# Side-chain changes in a minibinder against a putative 3-methyladenine DNA glycosylase

The target was a putative 3-methyladenine DNA glycosylase, and the binder was a 70-residue miniprotein.

Target sequence: MKVLPRKFYMNDTKQVAKDLLGKTLVRKIGNQVLSGVIIETEAYKGKNDPASHASRKKTERNKIMFSEVGRAYVYFTYGMHYCFNVVAKKEEDESGAVLIRAIQPQQGIKHMVKNRKTDVISNLTNGPGKLTQAMAITLKQYDLDLTKNSSLFIINGKKPTKIMTKPRVGIKTGIDKLWNFSYKI

Starting binder sequence: SPLNPWAHALAQIREYLQMAVDNGDVVLLAKMLKLTQKIIELAEGDEKAQRQLRAARARVQRAKDRLERQ

The predicted pose of the binder on its target:
């Protein structure tokens, strides 16, 4: 299976967020392969997006959103879990990223159960912190090139039949921006 | 300048430490101690990063100790 090329991520951030639905997130840890189908994403743009980390001045915290598309952007949140994003933007845009909020487990479910310390399969990866814990995604993947077949990347998958759109989860600003995308498998 | 996960993490720790202190959030400070320790372990092989992260962890610990005495 072929790793998604850099040009896939060089597009409008909202469009990349939609196009990532149905793709497969792959994590390699030694000889273990973990994978899941992306079922929920959110788009975060720069200027004119008050919920985006890049809505303000370029800082040490947010500068990766201005970097090369296809790079992994990992940060931790107030809830003390990691969030995994991919840098995605049109060539002319200054910044942009897509948050991966949920996946459906595919390969390596036993390893995900161990990482999550739960055997409730429907609860393994149905949230941004849950999926990063299950997939062992940490700051070690910060700035990793997702267009290479290495320890973390995304491959093609089935196109979703219907994409649902809603406001982004857990934000107080920019709620008029319907930049959360999901589908049911 | 190269993108550095440890500088990024230190900036986040500083922000969340200030937030936790402003809110008196001892539970968050306890979680930050656990997370910061895991980040120190992830930074194995980068002595400068580990030194900075340990200093940040010590600041979180002192803040937690102060709030628990109140």
């Amino acid at each position: 299976m072929k790793v998604l090329p850099r040009k896939f991520y060089m597009n409008d951030t909202k469009q990349v967020a939609k196009d990532l639905l149905g793709k497969t997130l792959v994590r390699k840890i030694g000889n273990q392969v973990l994978s899941g189908v992306i079922i929920e994403t959110e788009a975060y743009k720069g200027k004119n997006d008050p919920a985006s980390h890049a809505s303000r001045k370029k800082t040490e915290r947010n500068k990766i959103m201005f970097s090369e598309v296809g790079r992994a952007y990992v940060y931790f949140t107030y809830g003390m879990h990691y969030c995994f994003n991919v840098v995605a933007k049109k060539e002319e845009d200054e910044s942009g990223a897509v948050l991966i909020r949920a996946i459906q487990p595919q390969q390596g479910i036993k390893h995900m159960v161990k990482n999550r310390k739960t055997d409730v399969i429907s609860n393994l990866t149905n949230g941004p912190g849950k999926l990063t814990q299950a997939m062992a995604i940490t700051l070690k993947q910060y700035d990793l090139d997702l267009t290479k077949n290495s320890s973390l990347f995304i491959i093609n998958g089935k196109k979703p039949t219907k994409i649902m759109t809603k406001p982004r989860v857990g934000i107080k600003t920019g709620i008029d921006k319907l930049w959360n995308f999901s589908y049911k498998i | 300048s190269p993108l550095n996960p440890w500088a990024h993490a230190l900036a986040q720790i500083r922000e969340y430490l200030q937030m936790a202190v402003d809110n008196g959030d001892v539970v968050l400070l306890a979680k930050m101690l656990k997370l910061t320790q895991k980040i120190i372990e992830l930074a194995e092989g980068d002595e400068k990063a580990q030194r900075q992260l340990r200093a940040a962890r010590a600041r979180v610990q002192r803040a937690k100790d102060r709030l628990e005495r109140q």

The site centred on an aromatic and nonpolar stretch of the target containing F76, Y78 and M80, flanked by segments E60 to S67 and T138 to D143. The binder met it mainly through its N-terminal loop and first two helices. All structures and binding effects were computed rather than measured, and may be mistaken. Each variant was compared with the current lead, initially the starting design.

## 1. N4→S and I13→P

This variant was predicted to bind far less tightly than the current lead and was dropped. Binder N4 had only grazed target E60 and Y142, while I13 had rested against F76. The new complex could not be modelled reliably. A proline within helix 1 probably disrupted its backbone, although the changes were not separated.

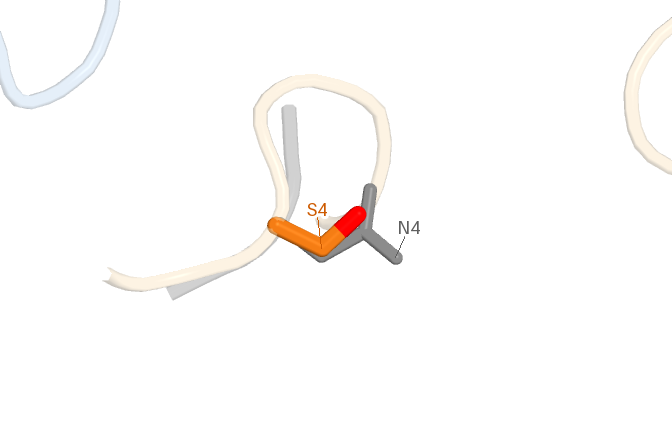
Binder N4→S, with the old side chain gray and the new one orange; target residues, blue in other close-ups, are too distant to appear. The close-ups each come from a single predicted structure, whose polar contacts are dashed; only those that persist from model to model count as bonds in the text.

## 2. P5→Y

In the prediction, P5→Y seemed to hurt binding, so proline stayed. At the start of helix 1, proline had touched target Y142, whereas tyrosine also reached L139 and K140. Contact with target E60 passed from binder A7 to A11. The wider footprint did not explain the decline.

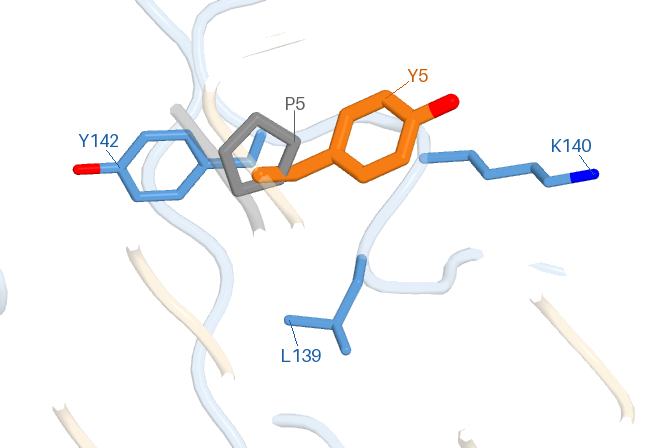
Binder P5→Y beside target L139, K140 and Y142.

## 3. L3→F and P5→R

The computed effect of this pair was favorable, and both changes were carried forward. In the N-terminal loop, phenylalanine kept leucine's contacts with target K63, I64 and D143 and added S67. Arginine retained target Y142 and hydrogen-bonded to the backbone of K140, despite their like charges. Binder Y16 gained a hydrogen bond to target R61, while E15 lost its packing there. Either fuller surface coverage or the new bonds could have been responsible.

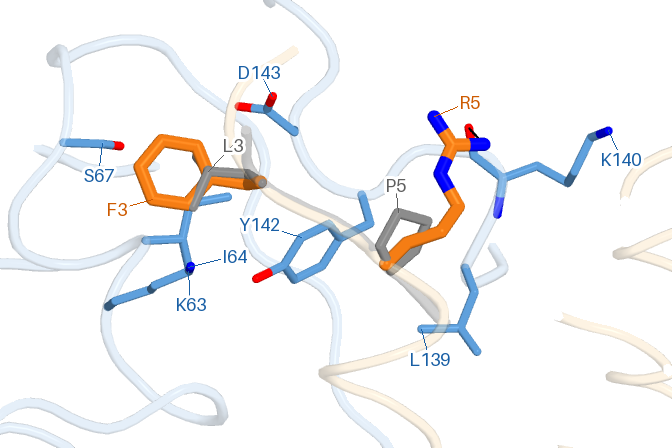
Binder L3→F and P5→R among target K63, I64, S67, K140, Y142 and D143.

## 4. A9→L and Q12→I

Taken together, these helix 1 changes were expected to bind the target far less tightly, and neither was kept. Binder A9 had lightly touched target F76 and L139. Q12 had lain against R61, Y75 and F76, hydrogen-bonding to the F76 backbone. No dependable bound structure emerged. Leucine may have crowded the interface, and isoleucine's side chain cannot form hydrogen bonds, but their separate costs were unknown.

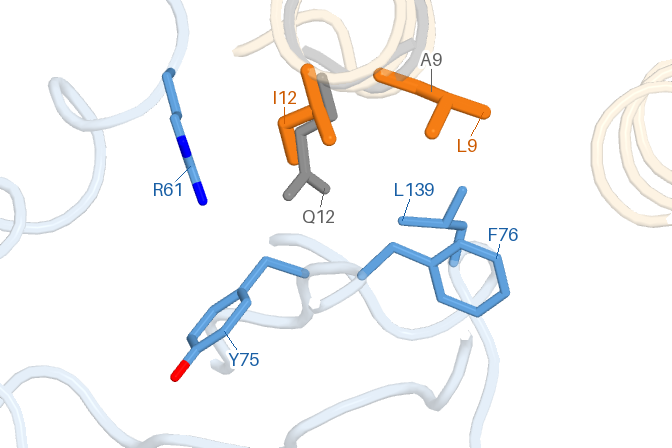
Binder A9→L and Q12→I near target R61, Y75, F76 and L139.

## 5. A9→V and M19→V

These changes appeared to harm modelled binding greatly and were discarded. In helix 1, V9 pressed against target L139, which alanine had only brushed, and V19 kept methionine's contact with Y78. Elsewhere, binder H8 and Y16 lost hydrogen bonds to target V74 and R61, respectively. A second large decline involving position 9 suggested that extra bulk there displaced the helix, though neither variant isolated it.

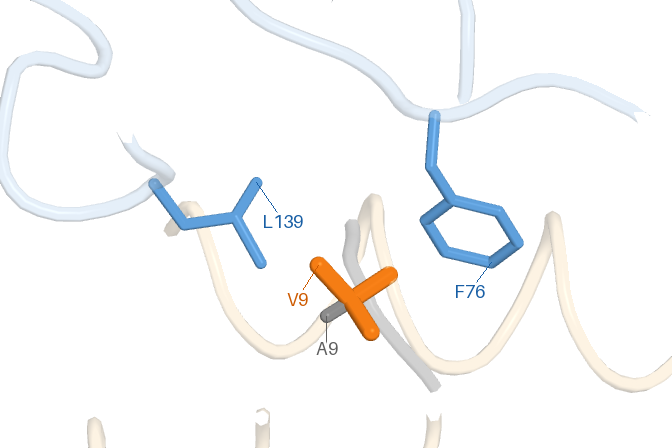
Binder A9→V next to target F76 and L139.

## 6. N23→M and L42→E

The prediction for this pair was unfavorable, and the current lead stood. Position 23, in helix 1, remained at the fringe of target Y78. In helix 2, glutamate kept leucine's contact with target K140, touched T138 and hydrogen-bonded to Y82. However, binder Y16 lost its bonds to target R61 and the F76 backbone. Those losses, or partial burial of a charge, may have outweighed the gain; a cost from methionine could not be excluded.

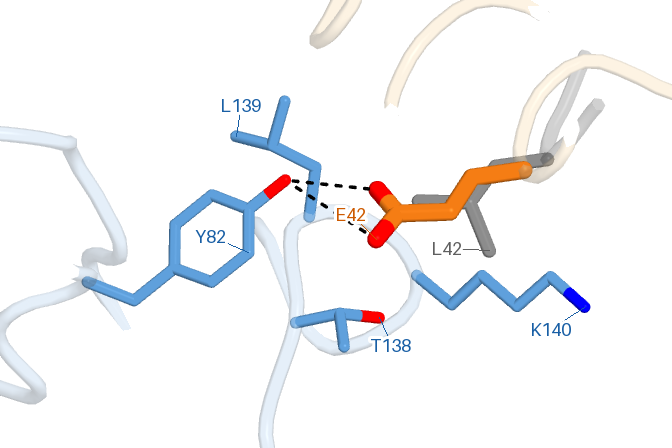
Binder L42→E with target Y82, T138, L139 and K140.

## 7. L28→Q

Taken alone, L28→Q was predicted to tighten binding, and the variant became the current lead. This helix 2 leucine had leaned on target Y78 and M80. Glutamine gave up M80 but stayed against Y78 and hydrogen-bonded to its backbone. Binder Y16 and D25 lost their bonds to Y78, as did H8 to target V74. An amide plausibly suited this loop, where the backbone offered a polar partner.

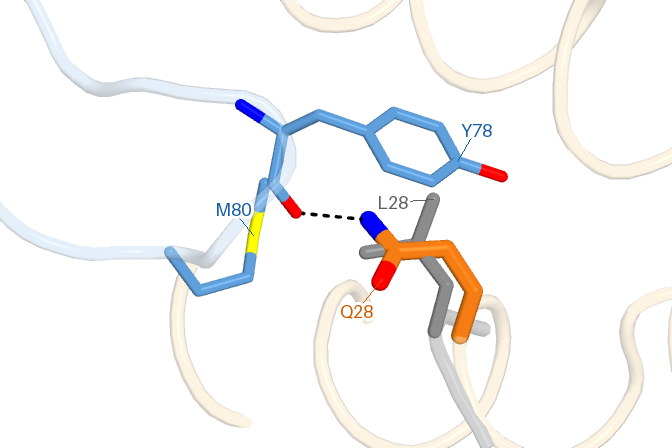
Binder L28→Q beside target Y78 and M80.

## 8. A20→W

A20→W seemed to weaken computed binding sharply and was set aside. The helix 1 alanine had scarcely reached target Y78. Tryptophan lay against it, but binder M19 lost its contact with Y78, Q28 its bond to that backbone, and Y16 its contact with target M80. Gains at target K63 and E60 did not compensate. The large indole probably displaced well-seated neighbours.

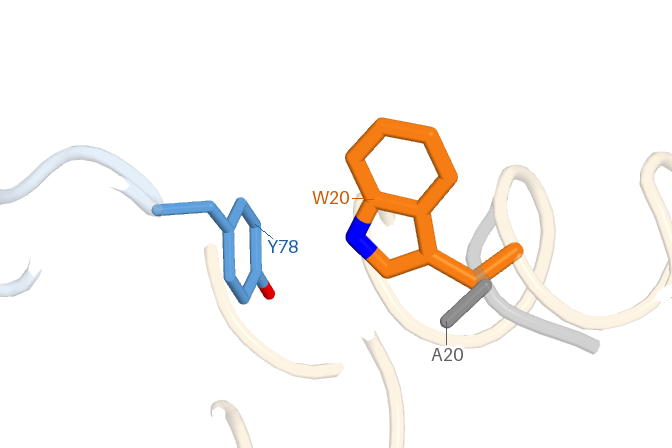
Binder A20→W and target Y78.

## 9. L35→F

The modelled effect of L35→F was favorable, and it joined the current lead. From helix 2, phenylalanine preserved leucine's contacts with target F76 and M80 and extended to Y82, with no losses elsewhere. The ring likely filled this aromatic, nonpolar patch more completely.

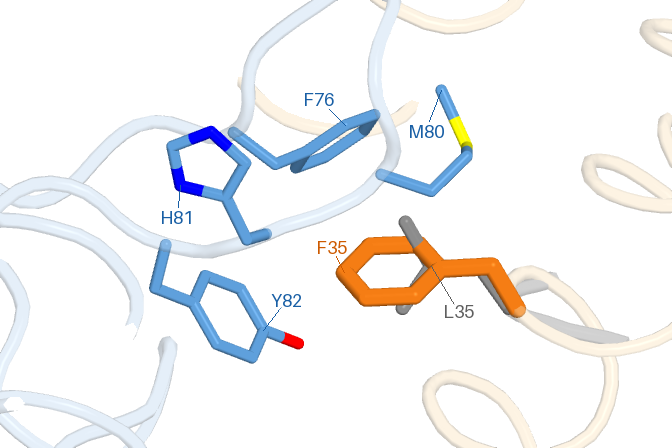
Binder L35→F among target F76, M80, H81 and Y82.

## 10. A7→Y

The A7→Y variant was expected to bind about as tightly as the current lead and was not adopted. Both side chains met target E60 from helix 1, and binder R5 gained a hydrogen bond to the backbone of target L139. The ring found no new partner, suggesting a position with room but little to gain.

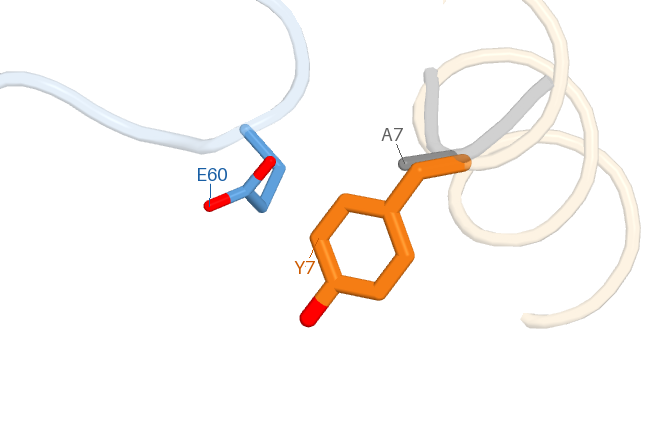
Binder A7→Y near target E60.

## 11. Q12→M and M19→E

This helix 1 pair looked neutral for predicted binding, leaving the current lead unchanged. M12 retained glutamine's contacts with target R61, Y75 and F76 but lacked its backbone hydrogen bond. E19 lay against target Y78, as methionine had. Unless the changes offset each other, the bond made by Q12 appeared dispensable.

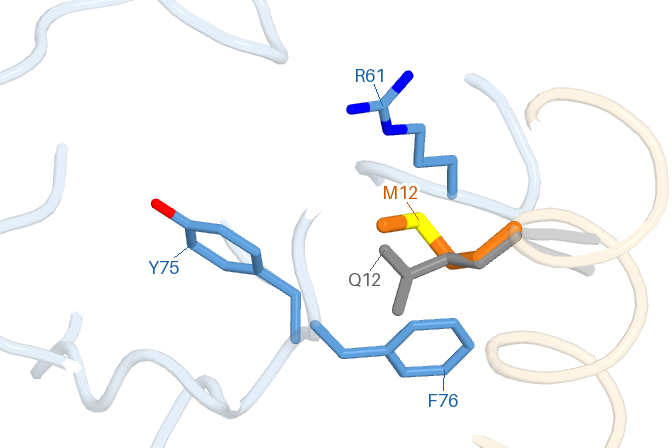
Binder Q12→M with target R61, Y75 and F76.

## 12. I39→Y

I39→Y was computed to be strongly unfavorable and was rejected. In helix 2, tyrosine kept isoleucine's contacts with target F76 and L139 and added Y82, while the binder's A20 backbone gained a bond to Y78. However, binder R5, Q12 and L42 lost packing against target K140, Y75 and T138, respectively. Such scattered losses suggested that the larger side chain shifted the whole binder.

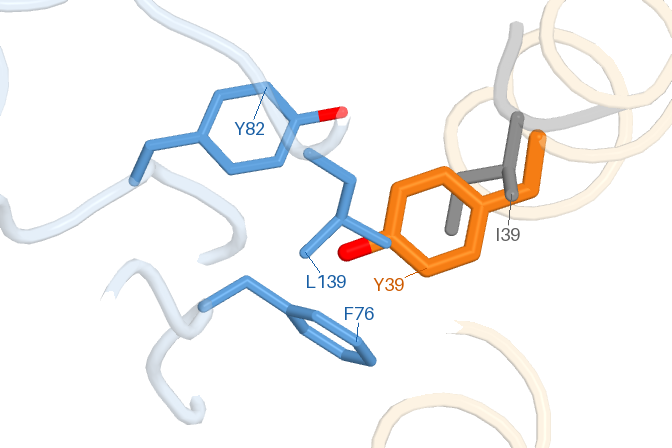
Binder I39→Y beside target F76, Y82 and L139.

## 13. Q12→S and A20→I

This variant was predicted to hold the target about as tightly as the current lead, which was retained. In helix 1, serine kept only F76 of glutamine's packing partners and hydrogen-bonded to target R61 instead of the F76 backbone. I20 engaged target Y78 more fully than alanine had. Binder R5, H8 and N23 gained hydrogen bonds, while Y16 lost its bond to R61. Gains and losses may have balanced.

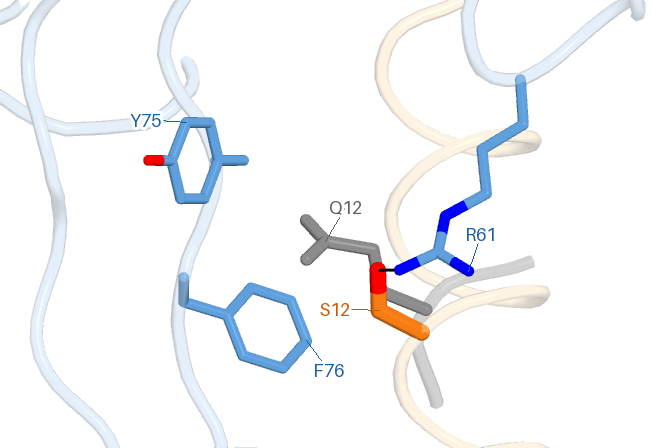
Binder Q12→S near target R61, Y75 and F76.

## 14. S1→N

S1→N seemed to leave modelled binding much the same and was not kept. The terminal serine had hydrogen-bonded to target D143, whereas asparagine found no lasting partner. Binder R5 gained a bond to the backbone of target L139, and A7 left E60. A bond at a mobile chain end was probably worth little.

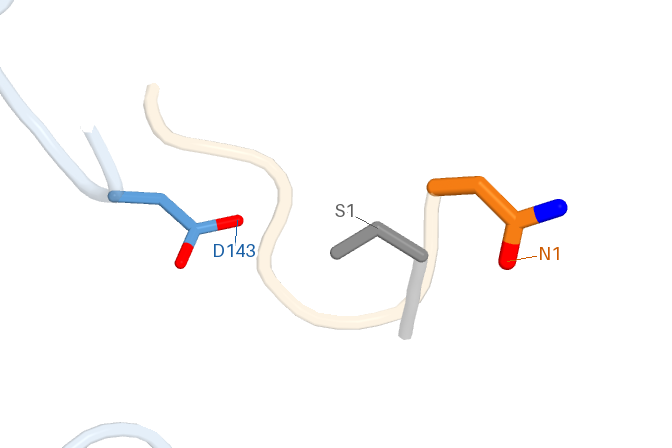
Binder S1→N and target D143.

## 15. L42→T

L42→T had essentially no predicted effect, so leucine remained in helix 2. Threonine kept target K140 but lost T138. Binder R5 bonded to the backbone of target L139 and F35 reached H81, while I39 lost L139. The position apparently tolerated a smaller, uncharged side chain.

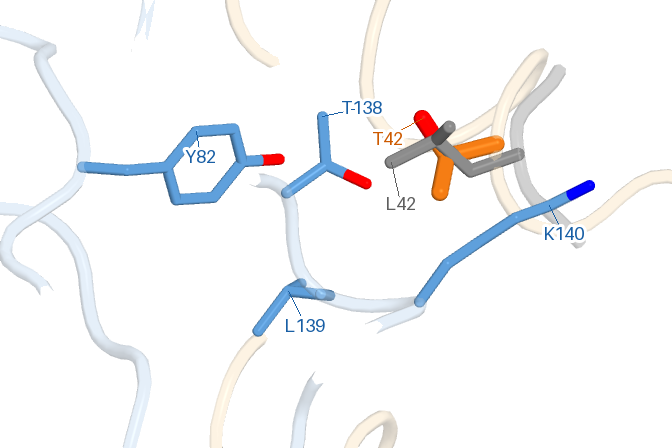
Binder L42→T with target Y82, T138, L139 and K140.

## The final design and the target's preferences

The best design was variant 9, combining L3→F, P5→R, L28→Q and L35→F. It was predicted to bind far better than the start, with a confidently modelled interface.

Final binder sequence: SPFNRWAHALAQIREYLQMAVDNGDVVQLAKMLKFTQKIIELAEGDEKAQRQLRAARARVQRAKDRLERQ

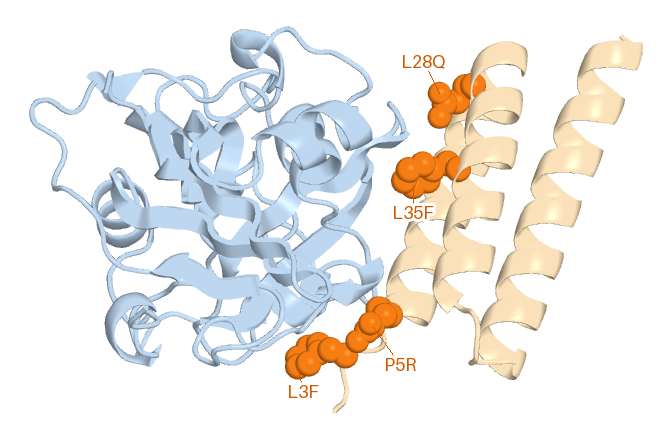
The final complex, with the target pale blue, the binder pale orange and side chains differing from the start as orange spheres.

The predictions favored a largely nonpolar centre, with binder I13, Y16, M32, F35 and I39 covering target F76 and M80, and an aromatic ring at position 35 reaching Y82. Around it they favored polar side chains able to bond to the target backbone, most clearly Q28 at Y78. F3 and R5 were supported only as a pair. Binder H8 and E15 engaged target R61, and W6 met L139, but these were never varied, nor were Y16 and M32. Positions 1, 7 and 42 each tolerated an alternative, as did 12, 19 and 20 within paired changes.

The predictions argued against tyrosine at 5 or 39 and tryptophan at 20. Less certainly, because other changes accompanied them, they disfavored proline at 13, added bulk at 9 and glutamate at 42. Overall, they favored larger side chains only where these extended the interface while leaving its existing contacts largely intact.